Scientist: The binder covers a patch where a helix and its adjoining turns meet a strand, with hydrophobic side chains lying between arginines. The target is the large ribosomal subunit protein mL53 from Saccharomycetales, and the binder is a nanobody, numbered sequentially rather than by an antibody scheme.

The target sequence is MITKYFTSAIVRMPPAGHAAKLARVFLAQIPPRQRTDIDVQFKLLNPTETAVPEIKVKFKDGTLLDVDPLTTSTREMVETFDRHSRKLQVEDALKE

The starting nanobody is EVQLVESGGGLVQAGGSLRLSCVASGIDVRYAGLAWYRQPPGNERDWVATIFDKNLQYADSVKGRFTVSRDNAKNTLYLQMNSLEPEDTATYYCWDFMNDIWGQGTLVTVSS

The predicted pose of the binder on its target:
Amino acid sequence: MITKYFTSAIVRMPPAGHAAKLARVFLAQIPPRQRTDIDVQFKLLNPTETAVPEIKVKFKDGTLLDVDPLTTSTREMVETFDRHSRKLQVEDALKE
Amino acid sequence: EVQLVESGGGLVQAGGSLRLSCVASGIDVRYAGLAWYRQPPGNERDWVATIFDKNLQYADSVKGRFTVSRDNAKNTLYLQMNSLEPEDTATYYCWDFMNDIWGQGTLVTVSS
């Protein structure tokens, strides 16, 4: 997962299930060194909360993208965020 | 292999204080995603506190009374519990939510 162009992320992680596993994979792909530069807003959801699981990313161009953690596969999540990162990577290369 | 071992539980009178320890191995508590949970007798596990990078969060029922801290040299997570109430009686667990590993728990009993 290309994280170079992330400025912030919202991760609301339930204690168990597919969305919890997806949230773990998302966080594990952000190098610890970059987690000081990317504003990761993390919350563990408890069972009595009405809030839904969430993985949302803000990019350096201000674009907001999210995935549905209940239904999205790891591959789909990575492809969704990488598609926008590659667009920004091309745009940077054109700005020499 | 990730292991978490809680300690510091015991019997304390209401208004008293205890400090719980969660000694970690196989991870570095500086970079770990860790939480405290508690299970009151006959009830489900309730969230108490979370620490992950700059994210430090407490349940409303413990705000101002409980404090989470880390000792990086000892690779240990602490839960400082002040102004204890009988409702705080529970088995306290530490959880590595990044690796999905729980400790075995330490019992805290608060008497009136």
């Amino acid at each position: 997962m290309i994280t170079k162009y992330f400025t912030s992320a919202i991760v609301r992680m339930p204690p168990a299930g597919h969305a919890a596993k997806l949230a773990r994979v998302f966080l594990a792909q952000i190098p610890p060194r970059q987690r000081t530069d990317i504003d990761v807003q993390f919350k563990l959801l408890n069972p009595t909360e009405t809030a839904v699981p969430e993985i949302k990313v803000k990019f350096k161009d201000g674009t907001l993208l999210d995935v549905d953690p209940l239904t999205t596969s790891t591959r789909e999540m990575v492809e969704t965020f990488d598609r926008h990162s590659r667009k920004l990577q091309v745009e940077d290369a054109l700005k020499e | 292999e990730v292991q978490l071992v809680e300690s510091g539980g015991g019997l304390v009178q209401a208004g008293g204080s205890l400090r719980l320890s969660c000694v970690a191995s196989g991870i570095d508590v500086r970079y770990a995603g860790l939480a405290w949970y508690r299970q009151p007798p006959g009830n489900e596990r309730d969230w108490v506190a979370t620490i992950f990078d700059k994210n430090l969060q407490y349940a409303d029922s413990v705000k101002g009374r409980f404090t989470v801290s880390r000792d990086n040299a000892k690779n240990t997570l602490y839960l400082q519990m002040n102004s204890l109430e009988p409702e705080d009686t529970a088995t306290y667990y530490c959880w590595d939510f990044m690796n999905d590993i729980w400790g075995q728990g330490t019992l805290v009993t608060v008497s009136s």

How do they fit together?

Colleague: The structures and effects we discuss come from prediction, not measurement, so real binding may differ. The nanobody's CDR2 lies along the target strand at Val40 and Phe42 and reaches target Leu27 and Arg35. CDR1 also meets target Arg35, while CDR3 stretches from target Arg24 to Leu44. Each step mutates the current lead, initially this starting design.

Scientist: What happens with p.Phe97His and p.Asp100Glu in CDR3?

Colleague: The pair is predicted to be strongly deleterious. Binder Phe97 normally rests against target Met13, Phe42 and Leu44, and binder Asp100 forms a salt bridge with target Arg24. Histidine is more polar and glutamate longer, so either could spoil the fit, but the variant cannot be placed reliably enough to tell.

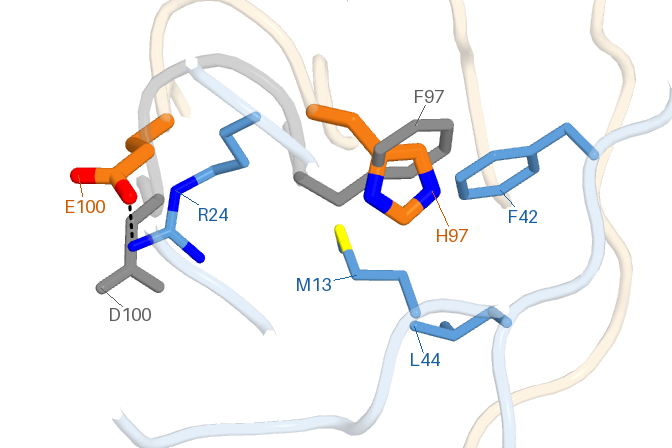
The p.Phe97His and p.Asp100Glu sites near target Met13, Arg24, Phe42 and Leu44, with old side chains in gray, new ones in orange and target residues in blue. Only one of the repeated predictions is pictured each time, with dashes for its possible hydrogen bonds; the text goes by what most predictions agree on, which may be fewer bonds.

Scientist: And p.Tyr31His in CDR1 with p.Gln57Asn in CDR2?

Colleague: The modelled interaction gets much weaker. Binder His31 keeps the backbone hydrogen bond to target Arg35 and adds contact with Pro32. But the shorter binder Asn57 only grazes target Phe42, whereas glutamine bonded to its backbone and lay against Lys43. Binder Phe97 also leaves target Leu44, suggesting a looser hold on the strand.

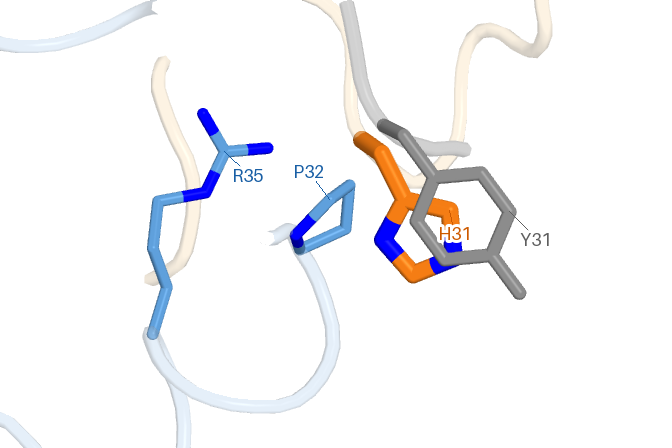
The p.Tyr31His site with target Pro32 and Arg35.

Scientist: How about p.Tyr31Phe with p.Asp100Gly?

Colleague: The modelled interface deteriorates sharply, and no dependable arrangement emerges. Phenylalanine removes only a hydroxyl, whereas glycine removes the binder's carboxylate partner for target Arg24 and adds flexibility. That looks the likelier cost, though the pair cannot establish it.

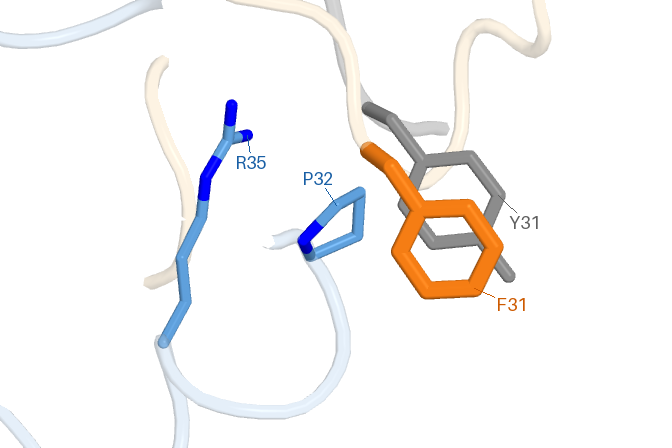
The p.Tyr31Phe site beside target Pro32 and Arg35.

Scientist: Within CDR2, what do p.Phe52Tyr and p.Asn55Asp do?

Colleague: They are predicted to be highly deleterious, leaving the binder's position uncertain. Binder Phe52 sits against target Leu27, Arg35 and Phe42, where a hydroxyl may be hard to accommodate. Binder Asn55 hydrogen-bonds to the backbone of target Val40 and Phe42, and aspartate cannot donate such bonds as an amide can.

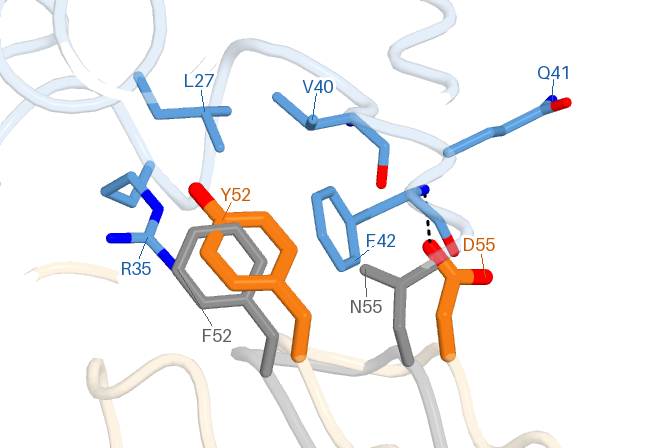
The p.Phe52Tyr and p.Asn55Asp sites with target Leu27, Arg35, Val40, Gln41 and Phe42.

Scientist: What about p.Phe52Leu and p.Phe97Trp?

Colleague: Here the modelled interaction weakens greatly. Both binder phenylalanines touch target Phe42, and one shrinks while the other grows. Hydrophobicity alone may not be enough, although without a trustworthy placement I cannot identify a gap or a clash.

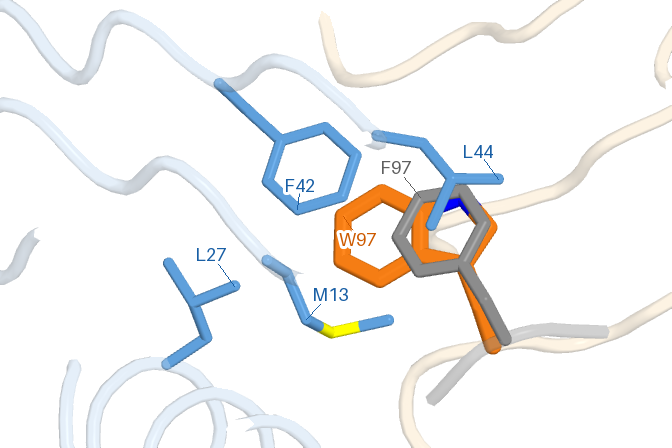
The p.Phe97Trp site among target Met13, Leu27, Phe42 and Leu44.

Scientist: Take p.Ala35Phe, at the end of CDR1, with p.Trp95Tyr in CDR3.

Colleague: A large deterioration of the modelled interface follows. Binder Ala35 just brushes target Leu44, while binder Trp95 covers target Pro15 and Leu44. A ring replacing the small alanine might crowd that area, but the variant's docking is too uncertain to confirm it.

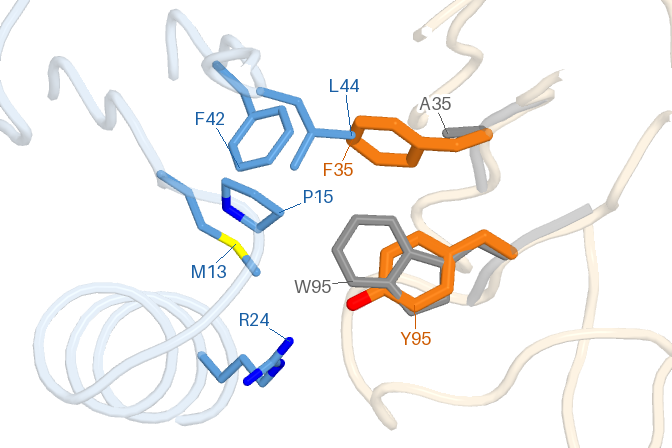
The p.Trp95Tyr and p.Ala35Phe variant laid onto the earlier design's pose, near target Pro15, Arg24, Phe42 and Leu44.

Scientist: And p.Asp53Ser with p.Gln57Trp, both in CDR2?

Colleague: That step is predicted to be very deleterious, with no well-defined complex. Serine cannot make binder Asp53's salt bridge to target Arg35, and tryptophan puts bulk where binder Gln57 bonded to the backbone of target Phe42. Either might matter, so the starting design remains the current lead.

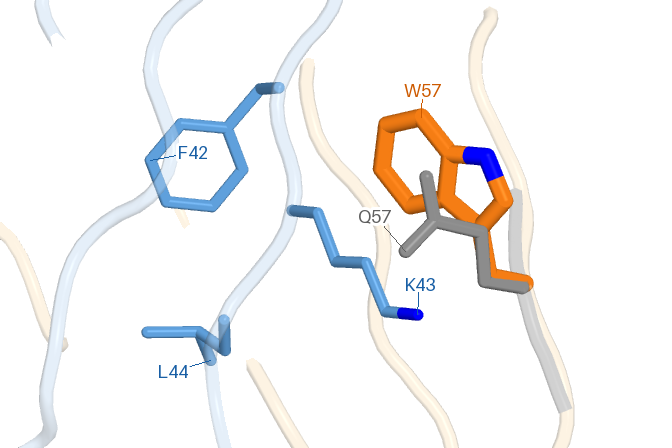
The p.Gln57Trp site laid onto the earlier design's pose, beside target Phe42, Lys43 and Leu44.

Scientist: What comes of p.Phe52Ile and p.Asp53Phe?

Colleague: The modelled interaction gets stronger, and this becomes the current lead. Binder Ile52 touches target Leu27, Val40 and Phe42. Binder Phe53 gives up the salt bridge but lies against target Arg35 and Val40; an arginine's long chain and flat tip can both support a ring.

The surroundings adjust too. Binder Tyr31 leans on target Arg35, and binder Lys54 meets target Asp39 and bonds to the backbone of Asp37. Binder Asn55 loses its bonds to the strand backbone, and binder Thr50 leaves target Phe42. Hydrophobic coverage around target Val40 seems to outweigh these losses, though the credit belongs to the pair.

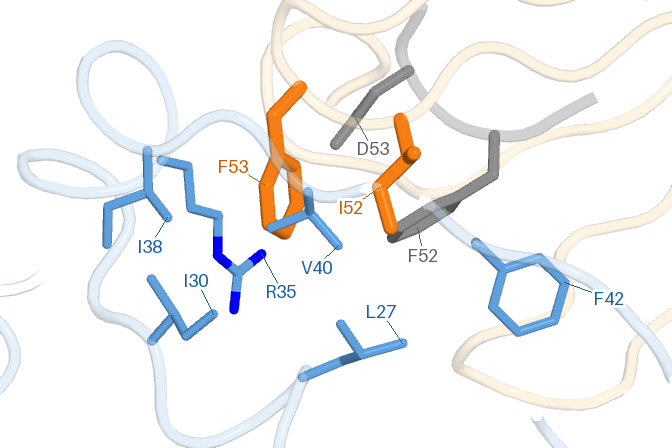
The p.Phe52Ile and p.Asp53Phe sites with target Leu27, Ile30, Arg35, Val40 and Phe42.

Scientist: From there, what of p.Phe53Trp with p.Trp95Tyr?

Colleague: They are predicted to be beneficial, and both pass into the current lead. Binder Trp53 keeps target Arg35 and Val40, and its larger ring also reaches Leu27 and Ile30, apparently filling the hollow more fully. Binder Tyr95 trades contact with target Leu44 for a hydrogen bond to Arg24, while binder Ile52 leaves target Phe42. Tyr95 fared badly earlier, so its partner mutation or background probably mattered.

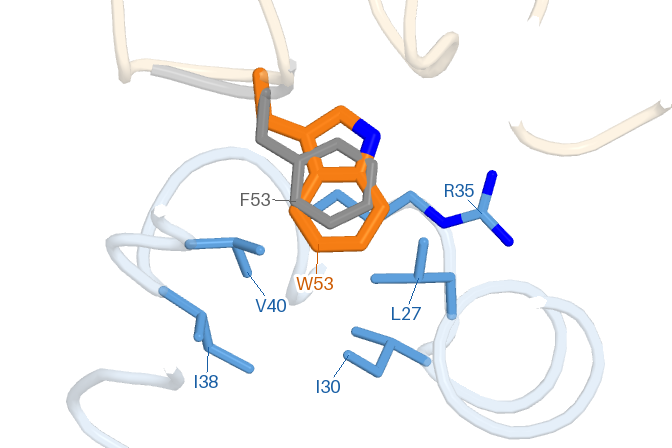
The p.Phe53Trp site among target Leu27, Ile30, Arg35, Ile38 and Val40.

Scientist: How do p.Tyr31Trp and p.Phe97Met fare?

Colleague: The modelled interface deteriorates, though less drastically than in the earlier setbacks. Binder Trp31 keeps tyrosine's contacts with target Pro32 and Arg35 and adds Thr36. Binder Met97 still touches target Phe42 and bonds through its backbone to Arg24. Binder Tyr37 and Tyr95 even gain target Leu44, so the contacts don't explain the decline.

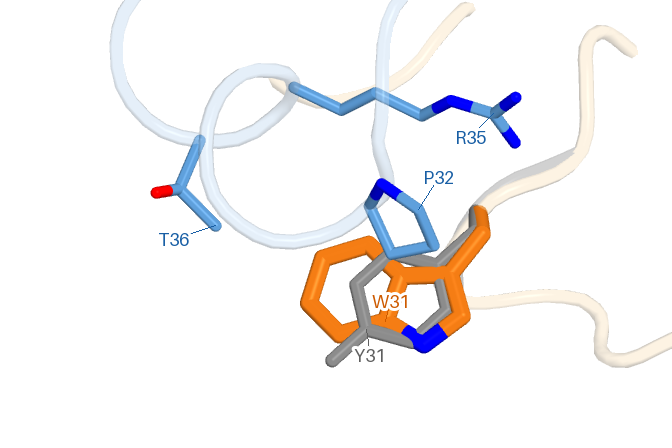
The p.Tyr31Trp site with target Pro32, Arg35 and Thr36.

Scientist: And p.Trp53Tyr alongside p.Phe97Ser?

Colleague: The modelled interaction becomes far weaker, and the binder's placement is unresolved. Tyrosine offers less surface to the hollow around target Leu27, Ile30 and Val40, while serine leaves no ring against target Phe42. Trimming both hydrophobic contacts together is a plausible cause.

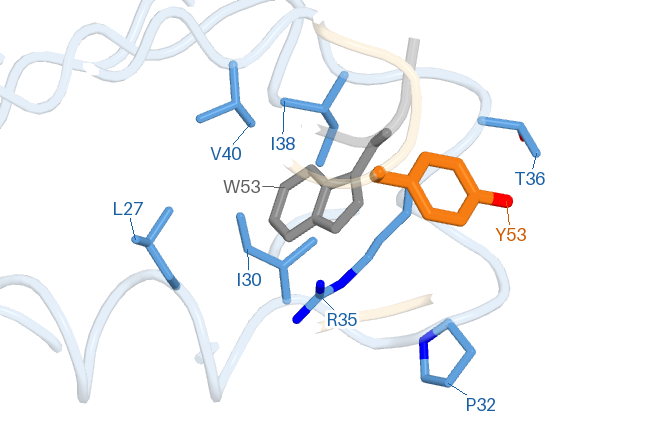
The p.Trp53Tyr site with target Leu27, Ile30, Arg35 and Val40 among its neighbours.

Scientist: What is the effect of p.Ile52Leu with p.Gln57Asp?

Colleague: It is predicted to be about neutral, so neither mutation is kept. Binder Leu52 holds target Val40 and swaps Leu27 for Phe42. Binder Gln57 only skims the strand in the current lead, whereas Asp57 forms a salt bridge with target Lys43. Binder Trp53 adds target Ile38, but binder Asn55 loses its hydrogen bond to target Asp39. Gains and losses may cancel.

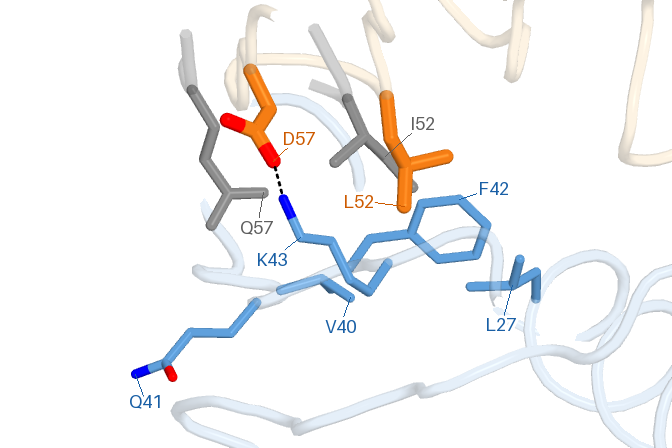
The p.Ile52Leu and p.Gln57Asp sites with target Leu27, Val40, Phe42 and Lys43.

Scientist: Consider p.Tyr31Lys with p.Phe97Val.

Colleague: The modelled interface deteriorates badly. Binder Val97 retains phenylalanine's contacts, but binder Lys31 finds no lasting partner, perhaps repelled by target Arg35. Binder Lys54 and Asn55 lose their hold on target Asp37 and Asp39. New framework hydrogen bonds to target Leu44, Asn46 and Thr48 suggest the nanobody has shifted.

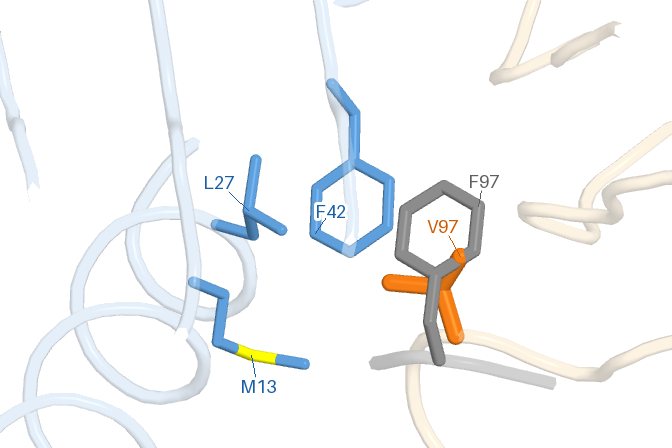
The p.Phe97Val site near target Met13, Leu27 and Phe42.

Scientist: In CDR3, what about p.Tyr95Trp and p.Asp100Pro?

Colleague: Together they are predicted to be severely deleterious. Binder Trp95 returns to target Leu44 and gives up tyrosine's hydrogen bond to Arg24. Binder Pro100 still touches that arginine but cannot form the salt bridge. Losing these polar partners probably hurts, and binder Asn55's bond to target Asp39 goes too.

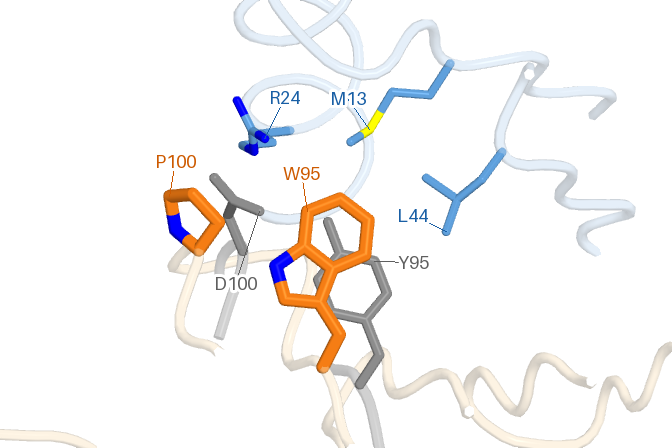
The p.Tyr95Trp and p.Asp100Pro sites with target Met13, Arg24 and Leu44.

Scientist: And p.Tyr31Val combined with p.Trp53Gln?

Colleague: A much weaker modelled interaction results. Binder Val31 keeps only the backbone bond to target Arg35. Binder Gln53 bonds to the backbone of target Pro32 and touches Arg35 and Thr36, but abandons Leu27, Ile30 and Val40. Binder Ile52 also leaves target Leu27, and binder Lys54 loses its partners. A new hydrogen bond seems poor compensation for uncovering that hydrophobic surface.

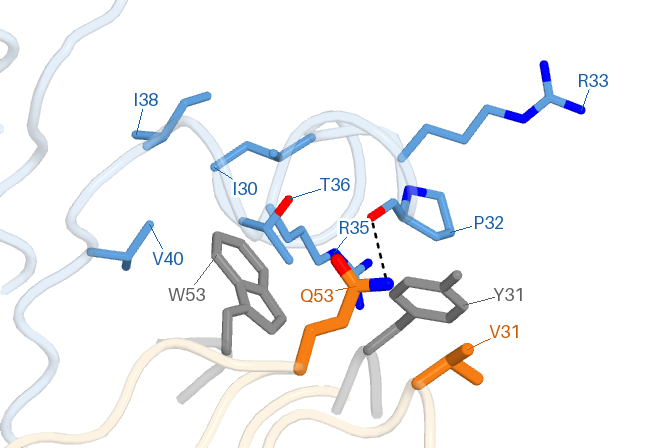
The p.Trp53Gln and p.Tyr31Val sites with target Ile30, Pro32, Arg35, Thr36 and Val40.

Scientist: What do p.Asn55Arg and p.Asp100Leu bring?

Colleague: They make the modelled interface deteriorate markedly. Binder Arg55 turns the hydrogen bond with target Asp39 into a salt bridge, though it leaves Val40. Binder Leu100 touches target Arg24 without pairing with its charge, and binder Tyr95 and Phe97 lose their hydrogen bonds to it as well. Asp100 may organize that whole cluster.

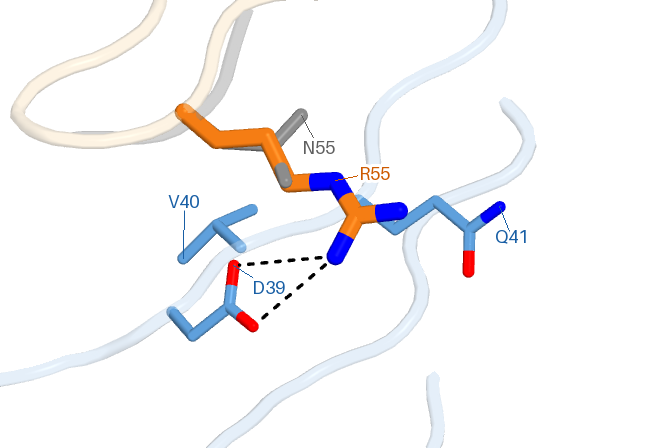
The p.Asn55Arg site beside target Asp39, Val40 and Gln41.

Scientist: How does p.Tyr31Leu do with p.Ile52Leu?

Colleague: This combination is predicted to be strongly deleterious. Binder Leu31 preserves the backbone bond to target Arg35 but loses the ring's contacts with it and Pro32. Binder Leu52 keeps only target Val40, and binder Lys54 and Asn55 release target Asp37 and Asp39. Leu52 appeared in a neutral step, which casts suspicion on Leu31, although Asp57 could have masked a cost there.

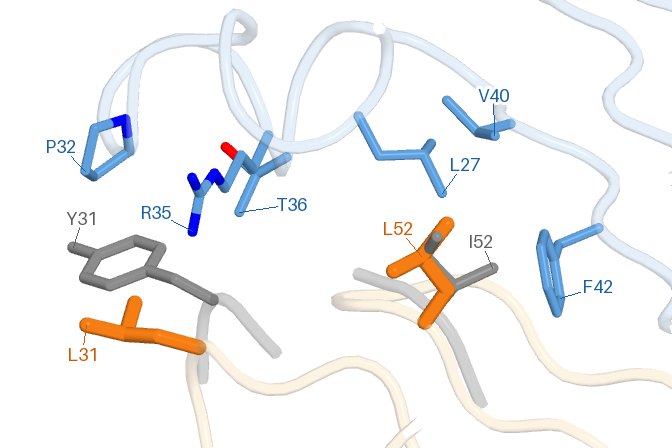
The p.Ile52Leu and p.Tyr31Leu sites with target Leu27, Pro32, Arg35, Val40 and Phe42.

Scientist: And p.Tyr31Trp with p.Ile52Leu?

Colleague: The modelled interaction gets far weaker. Binder Trp31 again adds target Thr36, and binder Leu52 trades target Leu27 for Phe42. Meanwhile, binder Lys54 and Asn55 lose their hydrogen bonds to target Asp37 and Asp39. The mutations may together nudge CDR2 out of position despite the added contacts.

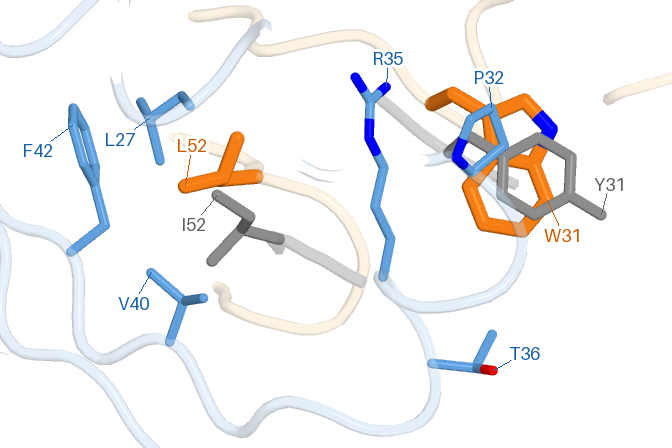
The p.Tyr31Trp and p.Ile52Leu sites with target Leu27, Pro32, Arg35, Thr36, Val40 and Phe42.

Scientist: Which design comes out best overall?

Colleague: The one carrying p.Phe52Ile, p.Asp53Trp and p.Trp95Tyr relative to the start. Its modelled interface is greatly improved and is predicted with confidence.

Its sequence is EVQLVESGGGLVQAGGSLRLSCVASGIDVRYAGLAWYRQPPGNERDWVATIIWKNLQYADSVKGRFTVSRDNAKNTLYLQMNSLEPEDTATYYCYDFMNDIWGQGTLVTVSS

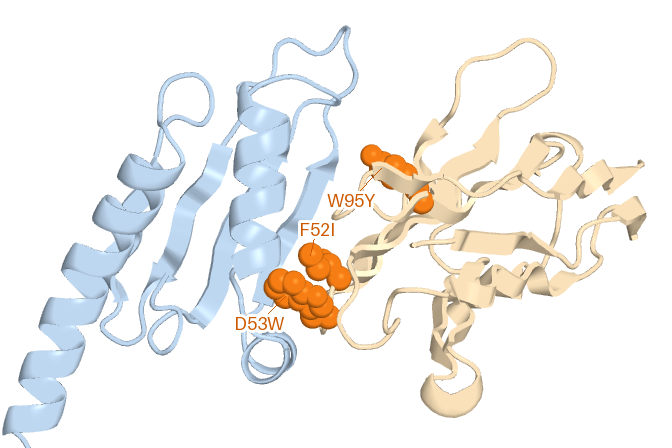
The whole final complex, with the target in pale blue, the binder in pale orange and side chains that differ from the start as orange spheres.

Scientist: So what does this target want from a binder?

Colleague: The predictions favor hydrophobic coverage of target Leu27, Ile30 and Val40, with branched Ile52 and a large aromatic Trp53 from the binder, supported by Met98 on Leu27. Target Arg35 seems to suit rings, binder Trp53 and Tyr31, and needs no salt bridge. Target Arg24 appears to want polar partners: binder Asp100's charge, Tyr95's hydroxyl and the backbone of Phe97, whose ring covers target Phe42. Binder Lys54 and Asn55 add hydrogen bonds at target Asp37 and Asp39.

The predictions argue against replacing binder Tyr31, Phe97 or Asp100, shrinking Trp53, or gaining peripheral contact with target Leu44 at the expense of CDR2's hold. Since the mutations all came in pairs, these preferences for individual positions remain inferences.